The target is the ATP-dependent Clp protease adapter protein ClpS.

Target sequence: MHRDLHMMSDRSEDDGDTSILTATKPKTKRPPLYKVLLLNDDFTPMEFVVHVLERFFGLNHAQAFEIMLTVHKKGVAVVGVFSHEIAETKVAQVMDFARRHQHPLQCTMEKEE

Starting minibinder sequence: MSFLFIKVPREVAKEIEEIENLKEDYYWIGFPKKGKKLEPEFIVSDEPLTVEEVKEIIKEALQ

Computed backbone of the complex, before any changes:
């Protein structure tokens, strides 16, 4: 019985023009990715946090509300994970947006292990 | 929470994330999904994904 390891690495279907494929090759290392985090504070309105999540992180209202509750209850939540350059930009965008609206909301990032 | 990661061209990443100044040719963008798997999923395509295709993938992942 021959193992067909190579078949897993080439394609999952045989039509060749499939527009979307799930990665089938396990990598020994993950891409270098960064978590973006929101921190709780006593002054930023909950509705503003939901808006930030919808506007900058592409979340639907239900998911944004759930994550806002996590921030409120746990003090911190991961709100997105991205390549380094995108994570940095998101942090800057959120911080700038919050400060322009006079809110002390804190956004940070850390490398995902 | 489990994440779905999509490899996208620079111009798609710019539009999806609304970012102007990206330097690399490709980026990974990650989205939370209803998680039942231990491992994250990574999506790549032989043809460059369009903005509309990525939006549809994200919409399904958030369900």
């Amino acid at each position: 019985m021959h193992r067909d390891l190579h078949m897993m690495s080439d394609r999952s279907e045989d039509d060749g023009d499939t527009s979307i494929l799930t990665a089938t090759k396990p990598k020994t290392k993950r891409p270098p990715l960064y978590k973006v985090l929101l921190l709780n504070d006593d002054f930023t309105p909950m509705e503003f946090v939901v808006h930030v999540l919808e506007r900058f992180f592409g979340l639907n209202h239900a998911q944004a509300f759930e994550i806002m509750l996590t921030v409120h209850k746990k003090g911190v939540a991961v709100v997105g994970v991205f390549s380094h350059e995108i994570a940095e930009t998101k942090v800057a965008q959120v911080m700038d947006f919050a400060r322009r609206h006079q809110h002390p909301l804190q956004c940070t990032m850390e490398k995902e292990e | 929470m489990s994440f779905l990661f999509i490899k996208v061209p620079r111009e798609v990443a710019k539009e999806i994330e609304e970012i102007e100044n990206l330097k690399e040719d490709y980026y990974w963008i990650g989205f939370p999904k209803k998680g039942k798997k231990l491992e994250p999923e990574f999506i790549v395509s032989d043809e460059p994904l369009t903005v509309e295709e990525v939006k549809e993938i994200i919409k399904e992942a958030l369900q």

All structures and binding outcomes described here are computed predictions, not measurements.

## Variant 1: F5->L and F42->I

With F5->L and F42->I in the binder, predicted binding improves greatly over the starting design. On the first strand, L5 lies against target L33 and V81 just as F5 did, so leucine may simply fit this hydrophobic patch better. On the third strand, position 42 loses its backbone hydrogen bond to target A23 and only grazes ClpS. The binder also shifts, bringing its W28 against target R30. This pair alone cannot show which substitution helps, and both are carried forward in the running best.

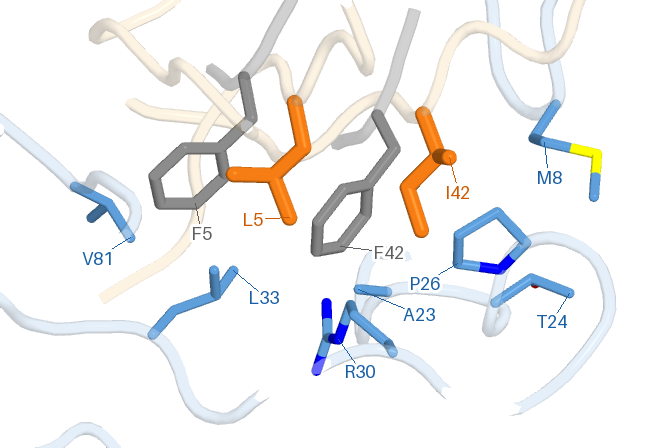
F5->L and F42->I, with old side chains in gray, new ones in orange and target residues, including A23, R30, L33 and V81, in blue. Here and below, any dashes link polar atoms that lie close in one sampled model; only those that persist from model to model count as bonds in the text.

## Variant 2: L5->Y

The model suggests that L5->Y leaves affinity for the target about where it was. Tyrosine keeps the packing against target L33 and V81 and, in a shifted pose, also reaches target R30 and hydrogen-bonds to target E112. Added contacts need not bring a net gain: the cost of taking a hydroxyl out of water may offset the new bond. The running best keeps L5.

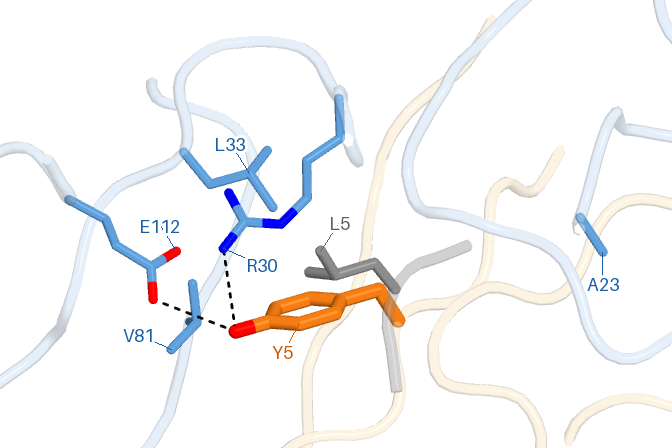
L5->Y with target R30, L33, V81 and E112.

## Variant 3: V44->E and E53->Q

Carrying V44->E and E53->Q, the modelled complex appears more stable than the running best. Binder V44, in a loop, had a backbone hydrogen bond to target H6, while binder E53, in the second helix, formed a salt bridge with target R3. The binder moves, and neither new residue holds a lasting contact with ClpS, so the contacts do not explain the gain. Both substitutions are kept.

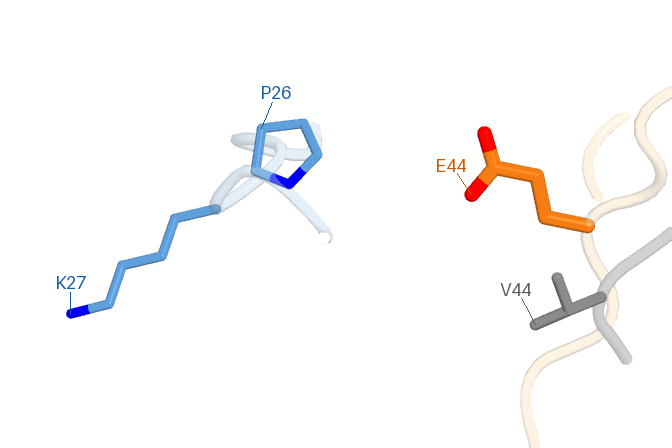
V44->E with target P26 and K27.

## Variant 4: G30->V

For G30->V, predicted binding deteriorates sharply relative to the running best. Binder G30 sits in the second strand, where its backbone hydrogen-bonds to that of target V81. With valine, the model cannot place the binder reliably. Glycine has only a hydrogen for a side chain, and a branched replacement plausibly keeps the two backbones apart. G30 stays.

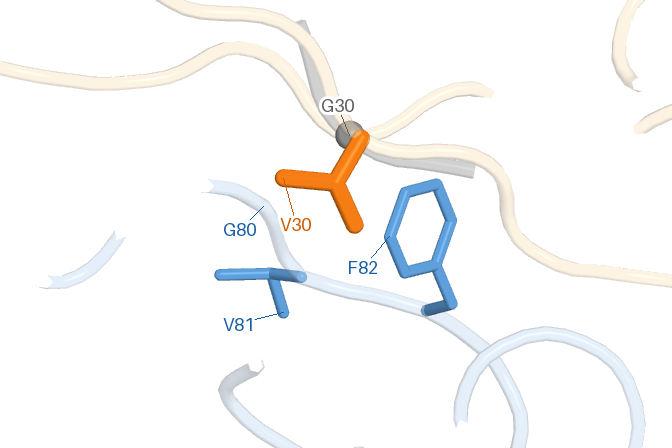
G30->V, laid onto the earlier design's pose, with target G80, V81 and F82.

## Variant 5: L22->F

The model suggests that L22->F leaves affinity far lower than before. Binder L22, in a loop, rests against target E85, whereas the phenylalanine variant has no trustworthy binding arrangement to inspect. Both residues are hydrophobic, so the size or flat shape of the ring may be the difficulty. The running best retains L22.

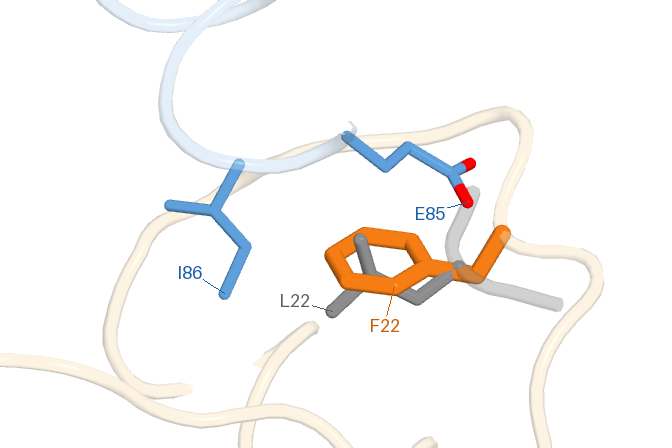
L22->F with target E85 and I86.

## Variant 6: L5->F and I42->E

Carrying L5->F and I42->E, the computed complex appears much less stable than the running best. F5 touches target L33 and V81, as leucine did. E42 packs against target R30 and forms a salt bridge with it, where isoleucine only brushed it. An attractive charge pair is therefore no guarantee of a better design, although either substitution could cause the loss. Neither is kept.

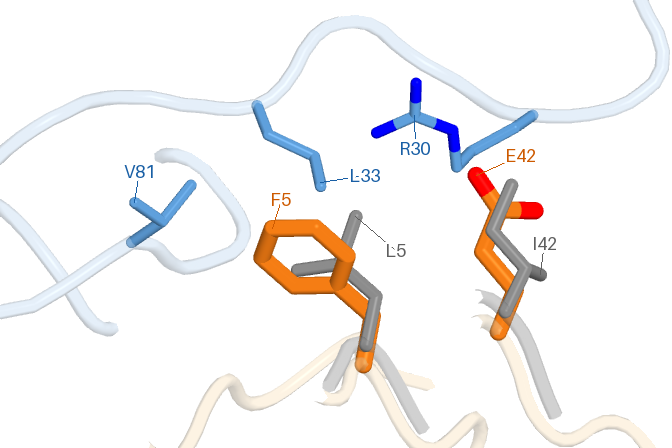
L5->F and I42->E with target R30, L33 and V81.

## Variant 7: G30->Y

With G30->Y, predicted binding falls far below that of the running best. Glycine allowed backbone pairing with target V81, but tyrosine, like valine, yields no dependable pose. That two such different side chains fare alike suggests a shortage of room beside the target strand. The substitution is dropped.

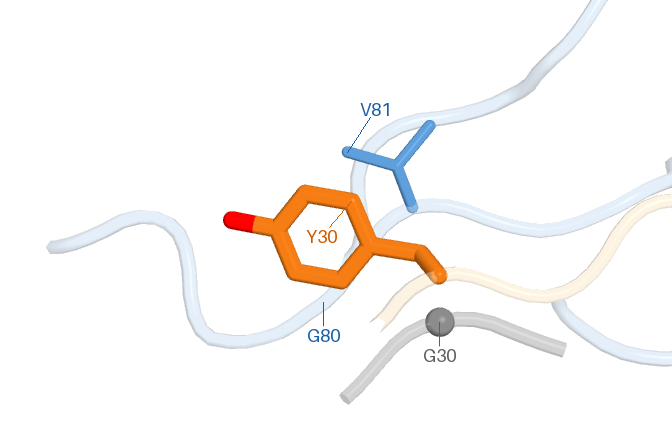
G30->Y with target G80 and V81.

## Variant 8: L5->E and G30->A

The model suggests that L5->E with G30->A leaves affinity much lower than before. E5 gives up the hydrophobic packing on target L33 and V81 for a salt bridge with target R30, and its negative charge lands near that of target E112. A30 keeps the backbone bond to target V81 and packs against that residue, while binder K23 loses its backbone bond to target E85. Lost packing and charge repulsion are plausible causes, but alanine's share cannot be separated out. The running best is unchanged.

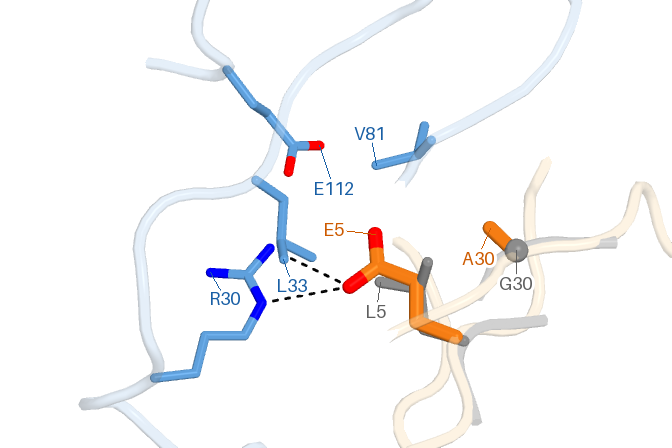
L5->E and G30->A with target R30, L33, V81 and E112.

## Variant 9: I42->F

Carrying I42->F, the modelled complex appears more stable than the running best. Isoleucine made only glancing contact with target R30, whereas phenylalanine, in an adjusted pose, lies against target K25, P26 and R30. A broad ring probably suits the nonpolar surface offered by proline and the hydrocarbon stems of lysine and arginine. F42, which is also the starting residue, is carried forward.

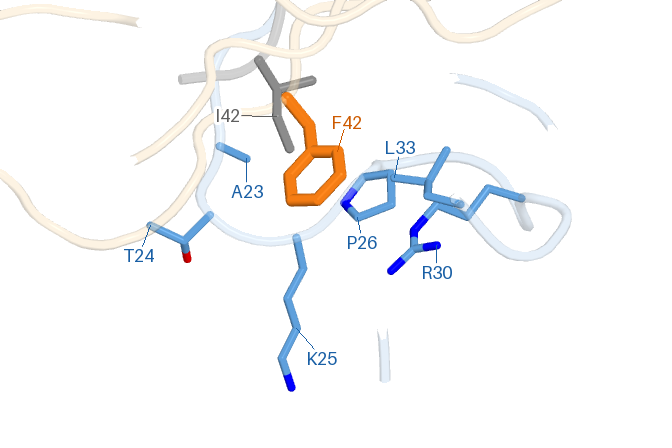
I42->F with target residues including K25, P26 and R30.

## Variant 10: E44->R and D46->F

For E44->R and D46->F, predicted binding deteriorates greatly. In the running best as now modelled, binder E44 makes a backbone hydrogen bond with target L21, and binder D46 just reaches target S19. Neither replacement finds a steady partner, and the binder adopts a different pose. Removing two negative charges and adding a positive one may be unfavorable near the target's basic K25 and K27, though the contacts do not establish this. Both substitutions are discarded.

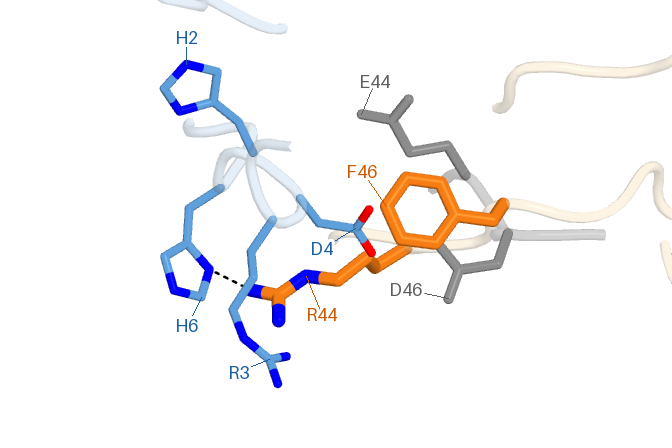
E44->R and D46->F, with the old binder laid onto the new pose, beside target H2, R3, D4 and H6.

## Variant 11: E44->Y and D46->N

The model suggests that E44->Y with D46->N leaves affinity lower than before. Y44 retains the backbone bond to target L21 and adds packing there, N46 hydrogen-bonds to target S19, and binder W28 gains contact with target P31. These additions do not account for a decline. As in the previous variant, the loop loses two acidic residues, which hints that its charge matters. E44 and D46 remain.

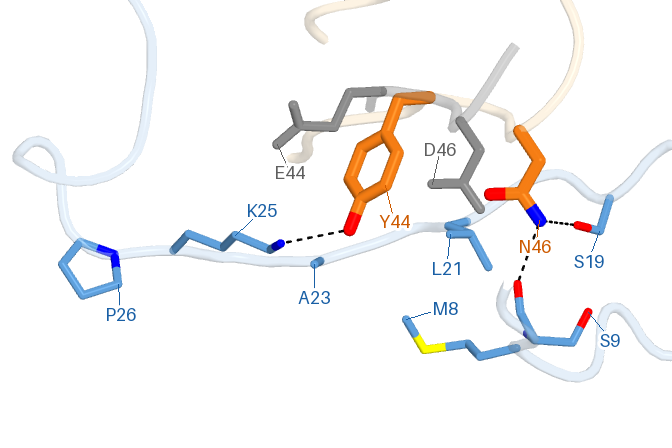
E44->Y and D46->N with target residues including S19, L21 and K25.

## Variant 12: E17->L

Carrying E17->L, the computed complex appears more stable than the running best. Binder E17, in the first helix, formed a salt bridge with target K90. Leucine gives that up but keeps the packing and backbone hydrogen bond with K90, and adds contact with target F82 and I86. Elsewhere, binder I19 reaches target K90 and binder P32 reaches target Q63. Covering hydrophobic surface is probably worth more here than a charge pair that competes with water. L17 joins the running best.

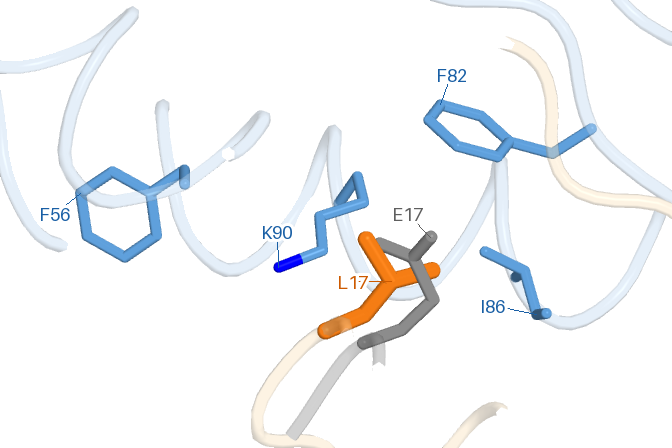
E17->L with target F56, F82, I86 and K90.

## Variant 13: W28->K

With W28->K, predicted binding drops steeply relative to the running best. Binder W28, in the second strand, spreads across target R30, P31 and L33. Lysine preserves the backbone hydrogen bonding to target S83 but packs only against L33, and binder F42 also loses target R30. A slender chain probably cannot replace the wide indole surface, and its positive charge may be unwelcome near the arginine. W28 is retained.

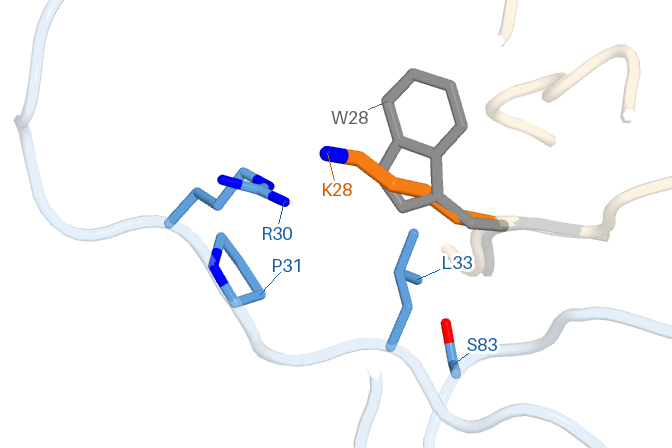
W28->K with target R30, P31, L33 and S83.

## Variant 14: A13->W

The model suggests that A13->W leaves affinity far lower than before. Binder A13, in the first helix, makes only faint contact with target I86, and with tryptophan no convincing complex emerges. Faint contact does not imply an empty pocket: the large ring may collide with the target or disturb the binder's own fold. A13 stays.

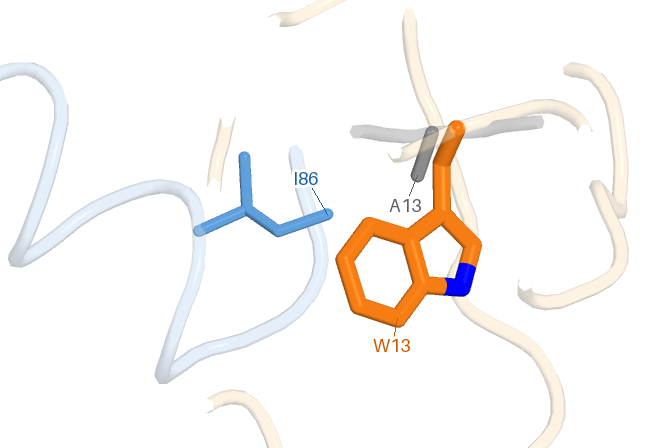
A13->W with target I86.

## Variant 15: G30->N and E41->L

Carrying G30->N and E41->L, the modelled complex appears far less stable than the running best. Binder G30 paired with the backbone of target V81, while binder E41, in the third strand, only skimmed target A23. After the change, the binder's placement is uncertain. The resemblance to the valine and tyrosine results points to crowding at position 30, but E41->L is not tested alone. Neither substitution is adopted.

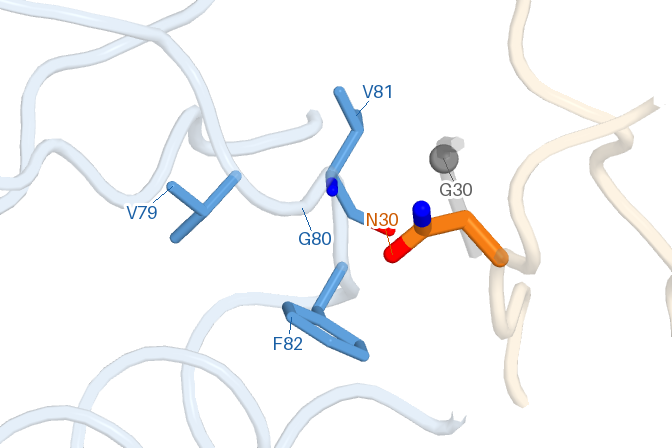
G30->N with target V79, G80, V81 and F82.

## Variant 16: F3->I and K23->N

For F3->I and K23->N, predicted binding deteriorates severely. Binder F3, in the first strand, lies along target V78, V79, G80 and V81, of which isoleucine reaches only V81. In the loop, N23 keeps lysine's contacts with target E85 and adds a hydrogen bond. Other contacts rearrange: binder P32, for example, gains target I67 as binder M1 loses it. Reduced coverage of the target strand seems the likelier cause, though the pair does not isolate it. F3 and K23 remain.

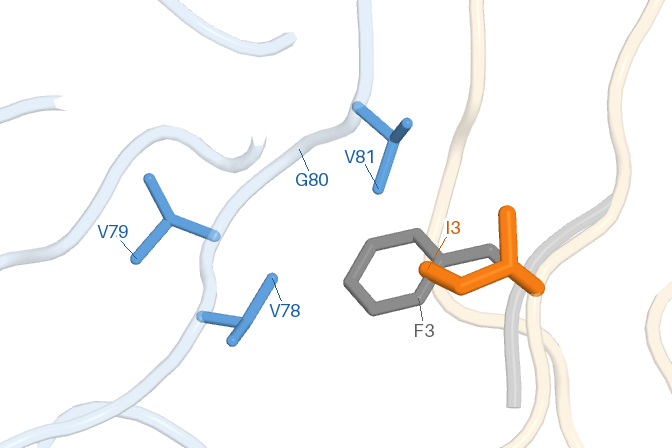
F3->I with target V78, V79, G80 and V81.

## Variant 17: L5->F

The model suggests that L5->F leaves affinity much lower than before. Either side chain meets target L33 and V81, but with phenylalanine, binder F3 loses target V79. New contacts elsewhere, including a hydrogen bond from binder K7 to target T28, evidently do not compensate. Size alone is a poor explanation, because tyrosine was tolerated in variant 2, perhaps helped by its bond to target E112. This single substitution supports position 5 as a source of both the gain in variant 1 and the loss in variant 6. L5 is kept.

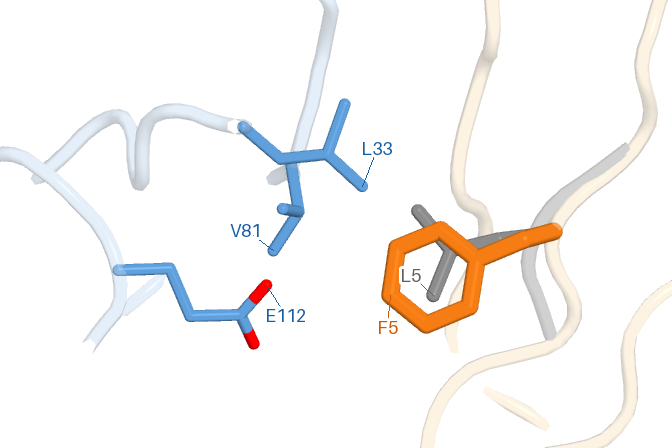
L5->F with target L33, V81 and E112.

## The overall best

Variant 12 is the best of the series and is predicted to bind far better than the starting design. It differs from the start by F5->L, E17->L, V44->E and E53->Q.

Final sequence: MSFLLIKVPREVAKEILEIENLKEDYYWIGFPKKGKKLEPEFIESDEPLTVEQVKEIIKEALQ

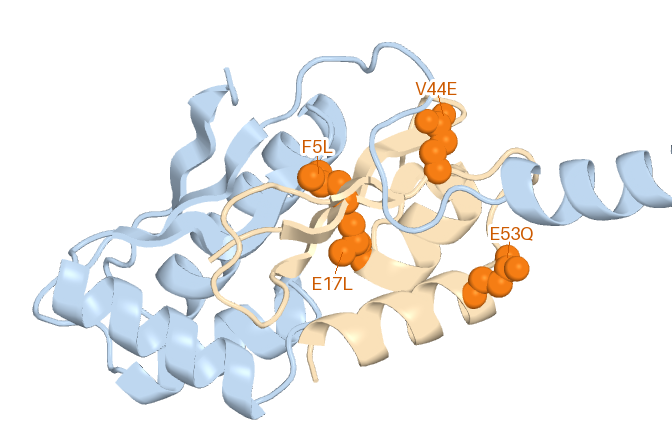
The whole final complex, with the target in pale blue, the binder in pale orange and side chains that differ from the start as orange spheres.

## What ClpS wants from a binder

The predictions favor a binder strand that pairs closely with the target, with binder W28 and G30 bonded to the backbones of target S83 and V81. Position 30 appears best left as glycine, while position 28 benefits from a broad aromatic surface over target R30, P31 and L33.

Around this strand, they favor well-fitted hydrophobic side chains: leucine at binder position 5 against target L33 and V81, leucine at 17 against target F82, I86 and K90, and phenylalanine at 42 against target P26 and R30. Binder L22, K23 and Y27 gather around target E85. Phenylalanine at binder position 3 and acidic residues at 44 and 46, which meet target K27 in the final model, also seem preferred, though that evidence comes only from paired substitutions.

The predictions argue against added bulk at binder positions 13, 22 and 30, phenylalanine at 5, lysine at 28 and probably a negative charge at 5. They tend to reward close fit and hydrophobic coverage more reliably than an extra salt bridge or hydrogen bond.